The target was a DUF2187 domain-containing protein from Acinetobacter.

Target sequence: MELESTEDFLIGDTVVLDTAVLSATLKPFEGIYNVLEVYENTVCVLIELGTLTLNKKFVRHATVAELHAKRRLTEAEHAVAEVS

Starting minibinder sequence: MSEEEAKKAVRLIFKAAGLGIDAIKVKKEDDDDSLIKVPKLEEEKARKIRRVFHKNIPNLFVLIRPRKNHTEIFISSKELKEWLKQQ

Here is the predicted structure of the unmutated complex.
């Protein structure tokens, strides 16, 4: 039912994890990560502890605000950054 | 998911990756996720495991962590059960 994201990723892209639907294990990964490998329906990202492979729908490109903050921002945090 | 279900899943994953592995230790470090400890994997073997998830991982995550004497693989337990039904 839910359509997958069609966002394209390239090796080296800066991304964040969209953890709204992910397990508690992944919620602490609030950083900006680099794409290491790109596959048909999944991506592998380089993290401090190793590699993480997950569905592309859980990954998105980091925003300019997130690049400046060096971490994933919530919708509320993005709204504040846009106003300022 | 039970320890035996997790062992079966890991065995199927390694088989799909073309890896023969007999010494799989599974521990439940968290109610939601399974921690699997395997003999230390060289990068080539880790890449083969990642390729399994390239093809057959709709809602599952796999975290691979190198350690001094072994490799740890964290897999989401709920999604792993779902993945098994599709195999």
């Amino acid at each position: 039912m839910e359509l997958e994201s069609t966002e394209d990723f390239l090796i080296g892209d800066t991304v964040v994890l969209d953890t709204a639907v992910l397990s508690a294990t992944l919620k602490p990964f609030e950083g900006i990560y680099n794409v290491l490998e790109v596959y048909e329906n999944t991506v592998c990202v380089l993290i401090e502890l190793g590699t993480l492979t997950l569905n592309k729908k859980f990954v998105r490109h980091a925003t300019v605000a997130e690049l400046h903050a060096k971490r994933r921002l919530t919708e509320a945090e993005h709204a504040v950054a846009e106003v300022s | 998911m039970s320890e035996e279900e997790a062992k079966k899943a890991v065995r199927l994953i390694f088989k799909a990756a073309g890896l023969g592995i007999d010494a799989i230790k599974v521990k439940k470090e968290d109610d939601d996720d399974s921690l699997i400890k395997v003999p230390k994997l060289e990068e080539e073997k880790a890449r083969k495991i990642r390729r399994v998830f390239h093809k057959n991982i709709p809602n599952l995550f796999v975290l691979i962590r190198p350690r001094k004497n072994h490799t740890e693989i964290f897999i989401s337990s709920k999604e792993l059960k779902e993945w098994l039904k599709q195999q």

All structures and outcomes described here were predicted by computer, and none was tested in the laboratory.

Round 1 introduced V62M into the starting design, the first template, and the modelled interface deteriorated sharply. V62 sat in the binder's third strand, where its backbone formed a hydrogen bond with the backbone of target T53. With methionine there, the binder could no longer be placed reliably on the target. Methionine has the same backbone groups, so the side chain was the likely problem: valine is short, branched near the backbone and well suited to strands, whereas methionine is long and flexible. Valine stayed.

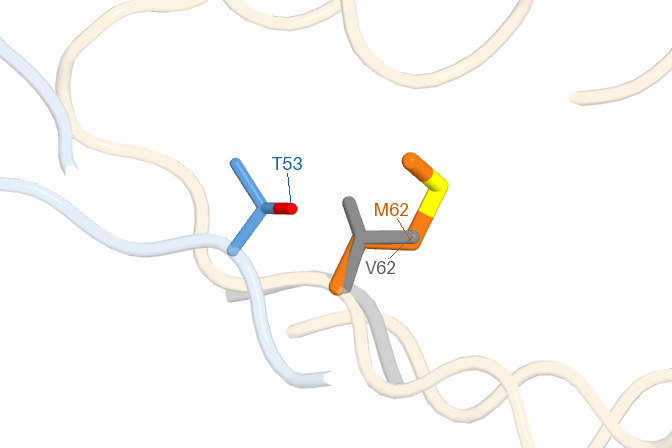
The binder's V62M mutation beside target T53, with the old side chain in gray, the new one in orange and the target in blue. Here and below, any dashes link polar atoms that lie close in one sampled model; the text follows the consensus of the predictions, so the two can differ.

Round 2 combined F53R and I57T, a pair predicted to diminish binding greatly. Binder F53, in the second helix, had only grazed target T42 and T53, and binder I57, in the following loop, had no consistent contact. The variant found no dependable binding position and was dropped. Replacing hydrophobic side chains with a charged and a polar one may have disturbed the binder's own packing, though neither mutation could be blamed individually.

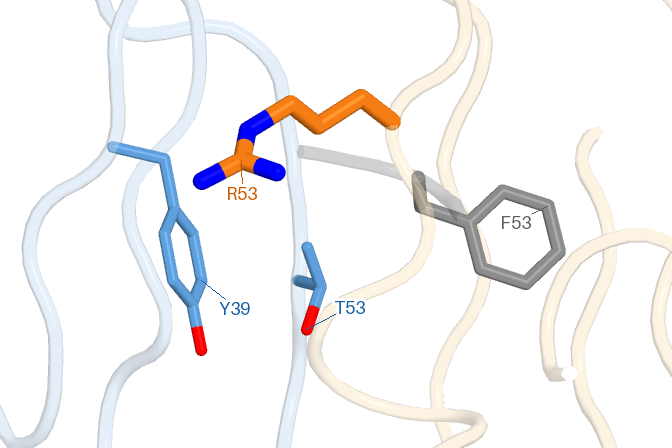
F53R near target Y39 and T53, with the variant superimposed on the template's pose.

In round 3, R50H made the modelled interaction much weaker. From the binder's second helix, R50 had formed a salt bridge with target E37 and rested against target C44. The histidine variant gave no trustworthy arrangement of the complex. Histidine is shorter than arginine and mostly uncharged at neutral pH, so it probably lacked the reach and charge to pair with the glutamate. The template kept R50.

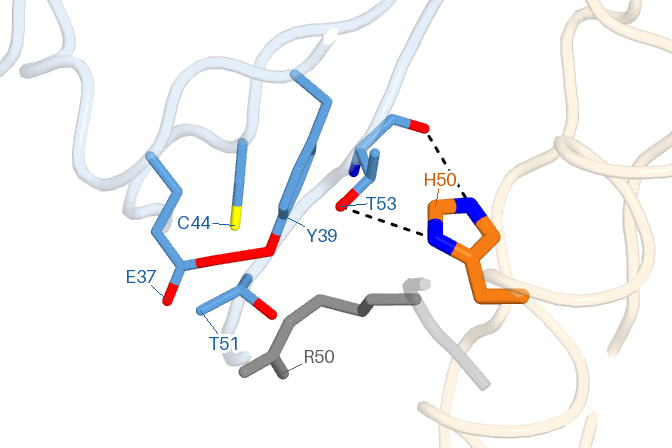
R50H with target E37, Y39, C44, T51 and T53.

Round 4 paired H54A with N59D, and the modelled interface improved. In the binder's second helix, H54 had leaned on target Y39; the smaller alanine kept that contact and also met target T42. In the loop before the third strand, binder N59 had only brushed target F58, whereas aspartate formed a salt bridge with target K57. Binder V62 also gained packing against target T53. A closer fit of the helix and the new charge pair were both plausible causes, but their contributions could not be separated. The double mutant became the template.

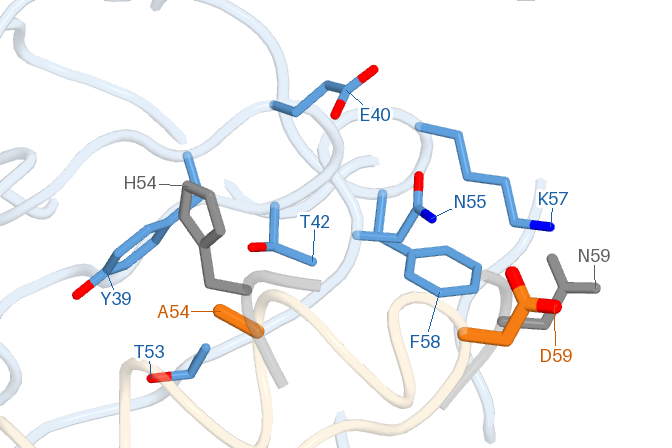
H54A and N59D among target Y39, E40, T42, T53, N55, K57 and F58.

Round 5 tested E29I, which left the modelled interaction about as strong as before. Neither glutamate nor isoleucine at this position in the binder's first strand made lasting contact with the target. Elsewhere, binder R50 lost its packing against target C44 at no evident cost, suggesting that this contact was a minor part of the arginine's role. The mutation was not carried forward.

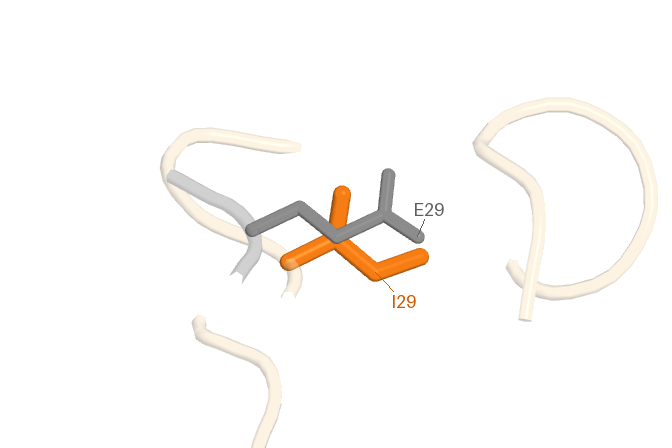
E29I in the binder, with no target residue close enough to be drawn.

Round 6 brought in L63F and I64L, and the modelled interaction got weaker. Both lay in the binder's third strand. L63 had nestled against target I47 and L52; phenylalanine still touched L52 but exchanged I47 for target F29, G50 and T51. At binder position 64, leucine preserved the backbone hydrogen bond to target T51. The aromatic ring may have fitted the hydrophobic patch less well despite its wider reach, or the loss of strand-favoring isoleucine may have loosened the pairing. The round could not distinguish these explanations, and both mutations were discarded.

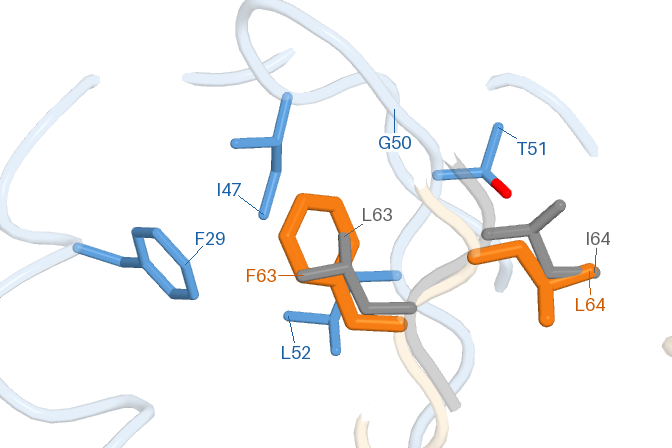
L63F and I64L with target F29, I47, G50, T51 and L52.

In round 7, R50K and V62M together were predicted to diminish binding severely. In the template, binder R50 paired with target E37 and lay against target C44 and T51, while binder V62 both hydrogen-bonded to target T53 and packed against it. The variant had no reliable placement and was set aside. Because V62M alone had been very damaging in the starting design, the result did not reveal whether lysine, which keeps the positive charge, could stand in for arginine.

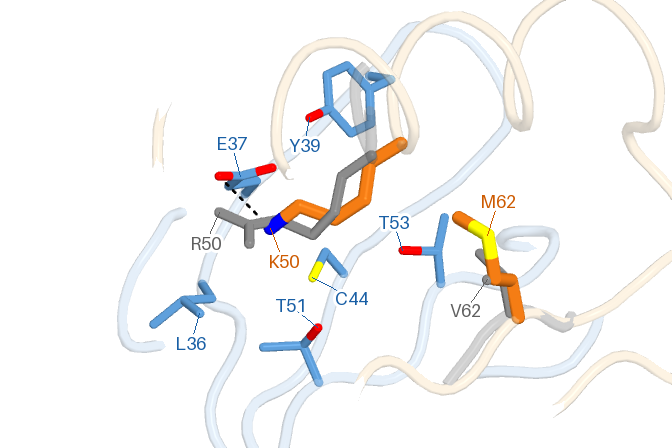
R50K and V62M with target L36, E37, Y39, C44, T51 and T53.

Round 8 tried V62H, and the modelled interface deteriorated greatly. Histidine retained both the backbone hydrogen bond and the packing with target T53, but neighboring binder F61 lost contact with target L52. The larger, more polar ring may have shifted the strand enough to disturb the hydrophobic packing next door, although this loss seemed modest for so large an effect. The template was unchanged.

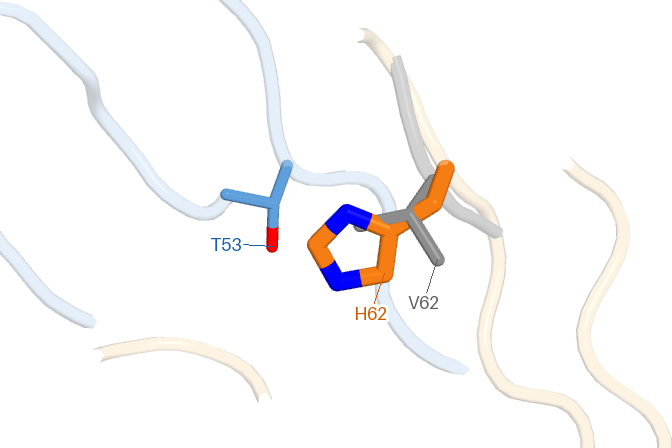
V62H beside target T53.

Round 9 made the mutation K48R, with no appreciable change in predicted binding. Although it lay in the binder's second helix, close to R50 in sequence, position 48 did not engage the target steadily with either side chain. The exchange also preserved the positive charge, so there was probably little for the target to sense. Lysine was retained.

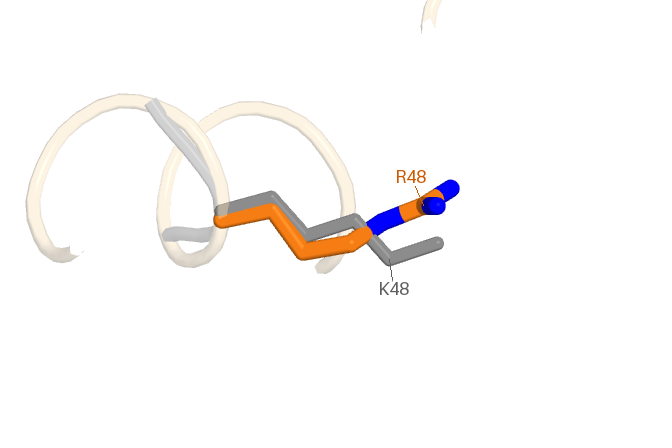
K48R in the binder, with no target residue near enough to show.

With A54E in round 10, the modelled interaction got far weaker. Binder A54 had fitted against target Y39 and T42, and the glutamate variant could not be positioned with any certainty. A longer, charged side chain may have been hard to accommodate where the helix approached the target, and nearby target E40 could have repelled it. Histidine had been tolerated here in the starting design, so size alone was an unlikely explanation. Alanine remained in the template.

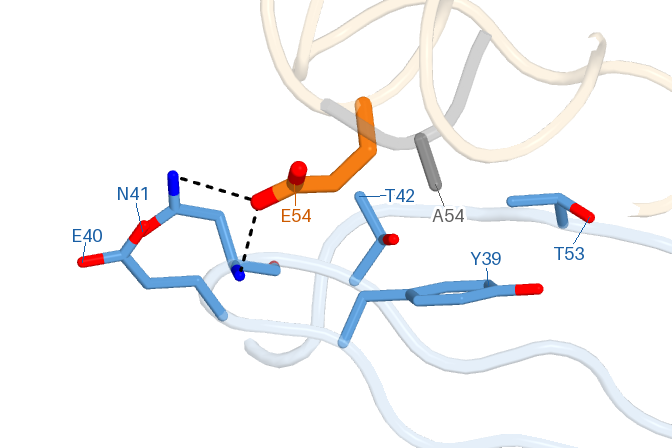
A54E with target Y39, E40, N41, T42 and T53.

Round 11 introduced L60A, which was predicted to boost binding. Binder L60, in the loop leading into the third strand, had made only glancing contact with target T53, L54 and N55. Alanine still skimmed target T53 and L54, while binder V62 lost its packing against target T53. These contacts did not explain the gain, though a smaller side chain might have let the loop settle more comfortably. L60A joined the template.

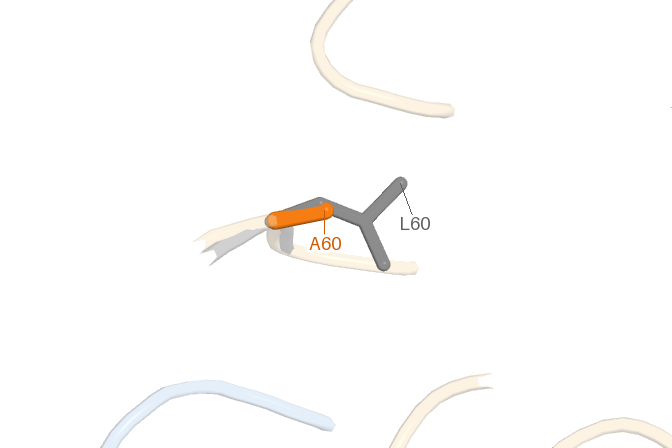
L60A in the binder, with no target residue close enough to appear.

In round 12, E42D left the modelled interface essentially unchanged. This binder loop position had no persistent target contact before or after the mutation. Shortening a side chain away from the interface while keeping its negative charge would be expected to matter little, and the template kept glutamate.

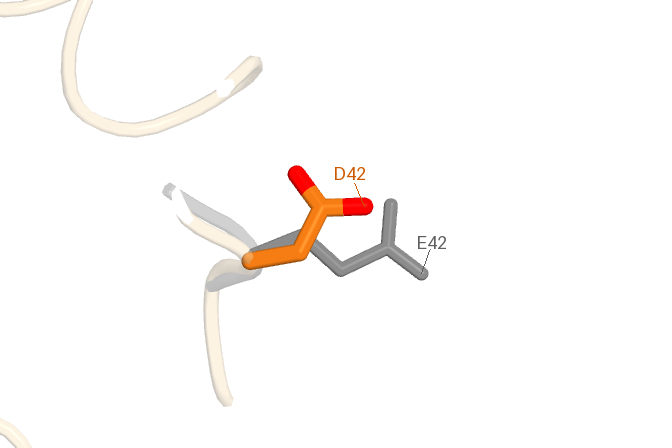
E42D in the binder, with no target residue within drawing range.

Round 13 tested R65I, and the modelled interaction got stronger. In the binder's third strand, R65 had rested on target L49, and isoleucine kept the same partner. The difference therefore seemed to lie in the nature of the contact. Leucine offers no charge to complement an arginine, whereas isoleucine can meet it with a compact hydrophobic surface and also favors strand geometry. R65I was carried into the template.

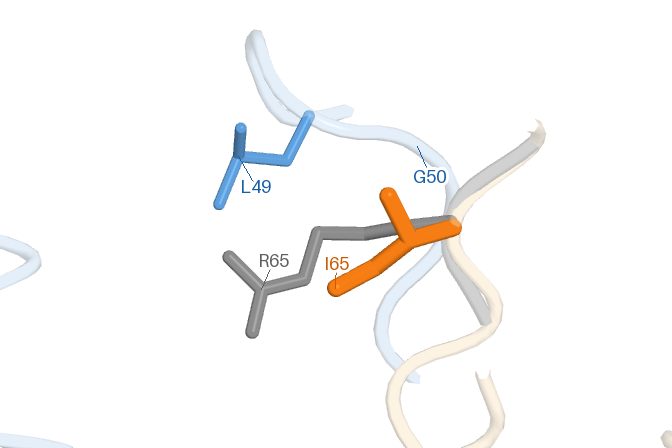
R65I beside target L49 and G50.

Round 14 applied V62H to the updated template, and the modelled interface deteriorated. Histidine kept the backbone hydrogen bond to target T53 and added further hydrogen bonding and packing with that residue, while binder F61 gained contact with target L54. The setback was smaller than in round 8, but the added contacts did not account for it. As with methionine, a poorer fit to the paired strand may have been the cost of giving up valine. The mutation was rejected, a reminder that extra contacts need not mean stronger predicted binding.

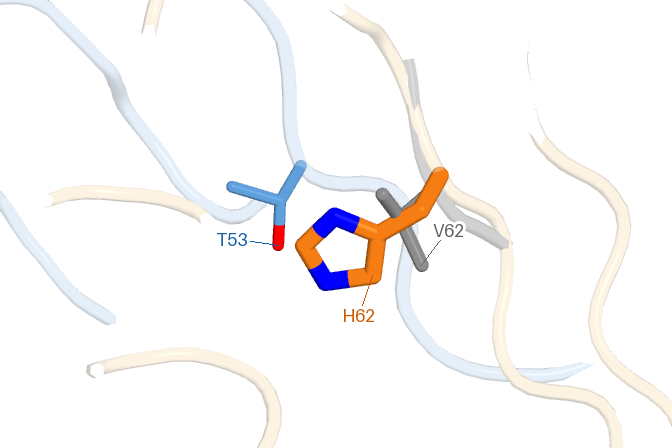
V62H next to target T53.

Round 15 introduced R67K, and predicted binding held about level. In the loop after the binder's third strand, neither arginine nor lysine was in regular contact with the target, consistent with a neutral exchange of positive side chains. The template stayed as it was.

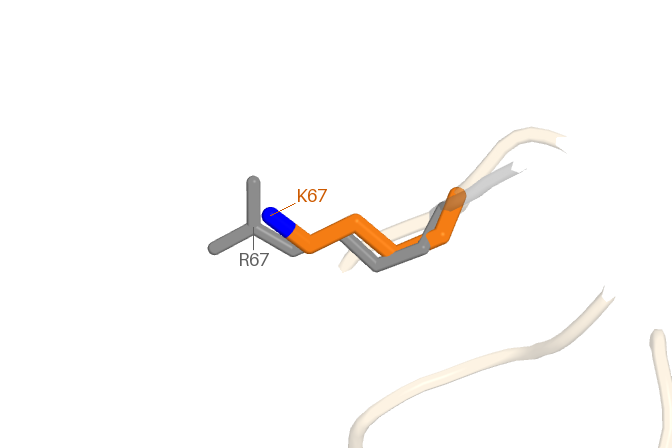
R67K in the binder, with no target residue near enough to be included.

In round 16, L80F was predicted to diminish binding. Position 80 lay in the binder's third helix, and neither side chain made sustained contact with the target, so the interface offered no direct explanation. The bulkier ring may have disturbed the binder's internal packing. Leucine was kept.

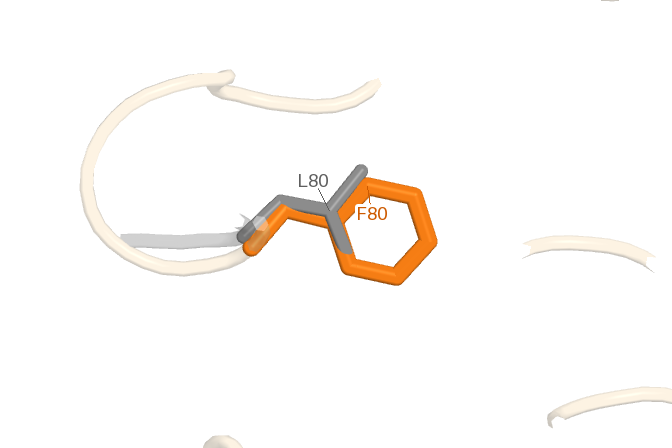
L80F in the binder, with no target residue close enough to show.

The best design overall was the template established in round 13, carrying H54A, N59D, L60A and R65I. Its modelled interaction was far stronger than that of the starting design, and its interface was predicted with confidence.

Final sequence: MSEEEAKKAVRLIFKAAGLGIDAIKVKKEDDDDSLIKVPKLEEEKARKIRRVFAKNIPDAFVLIIPRKNHTEIFISSKELKEWLKQQ

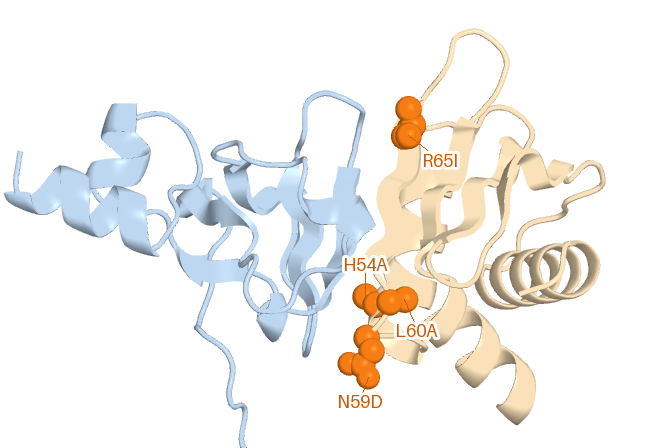
The whole final complex, with the target in pale blue, the binder in pale orange and the side chains that differ from the start as orange spheres.

Against this target, the predictions favored a binder strand paired with the target's strand, through backbone hydrogen bonds from binder V62 to target T53 and from binder I64 to target T51. Hydrophobic side chains accompanied that pairing: binder F61 lay against target L26 and L52, binder L63 against target I47 and L52, and binder I65 against target L49. Valine was preferred to both methionine and histidine at position 62, and isoleucine to arginine at position 65.

Around the strand, the favored design offered complementary charges. Binder R47 and R50 formed salt bridges with target E37, and R50 also touched target C44 and T51. Binder D59 paired with target K57 and, along with the backbone of binder P58, hydrogen-bonded to target N55. Binder R51 and A54 rested on target Y39, while binder D33 and F74 met target T25. Alanine was preferred to leucine at binder position 60, whereas the benefit of a small residue at 54 and an acidic one at 59 was shown only for the pair.

The predictions argued against histidine at binder position 50, glutamate at 54, the larger side chains tried at 62, and the combination of L63F and I64L. They also favored preserving hydrophobic residues that may support the binder's fold, since F53R with I57T, and L80F alone, weakened the modelled interaction from positions with little or no target contact.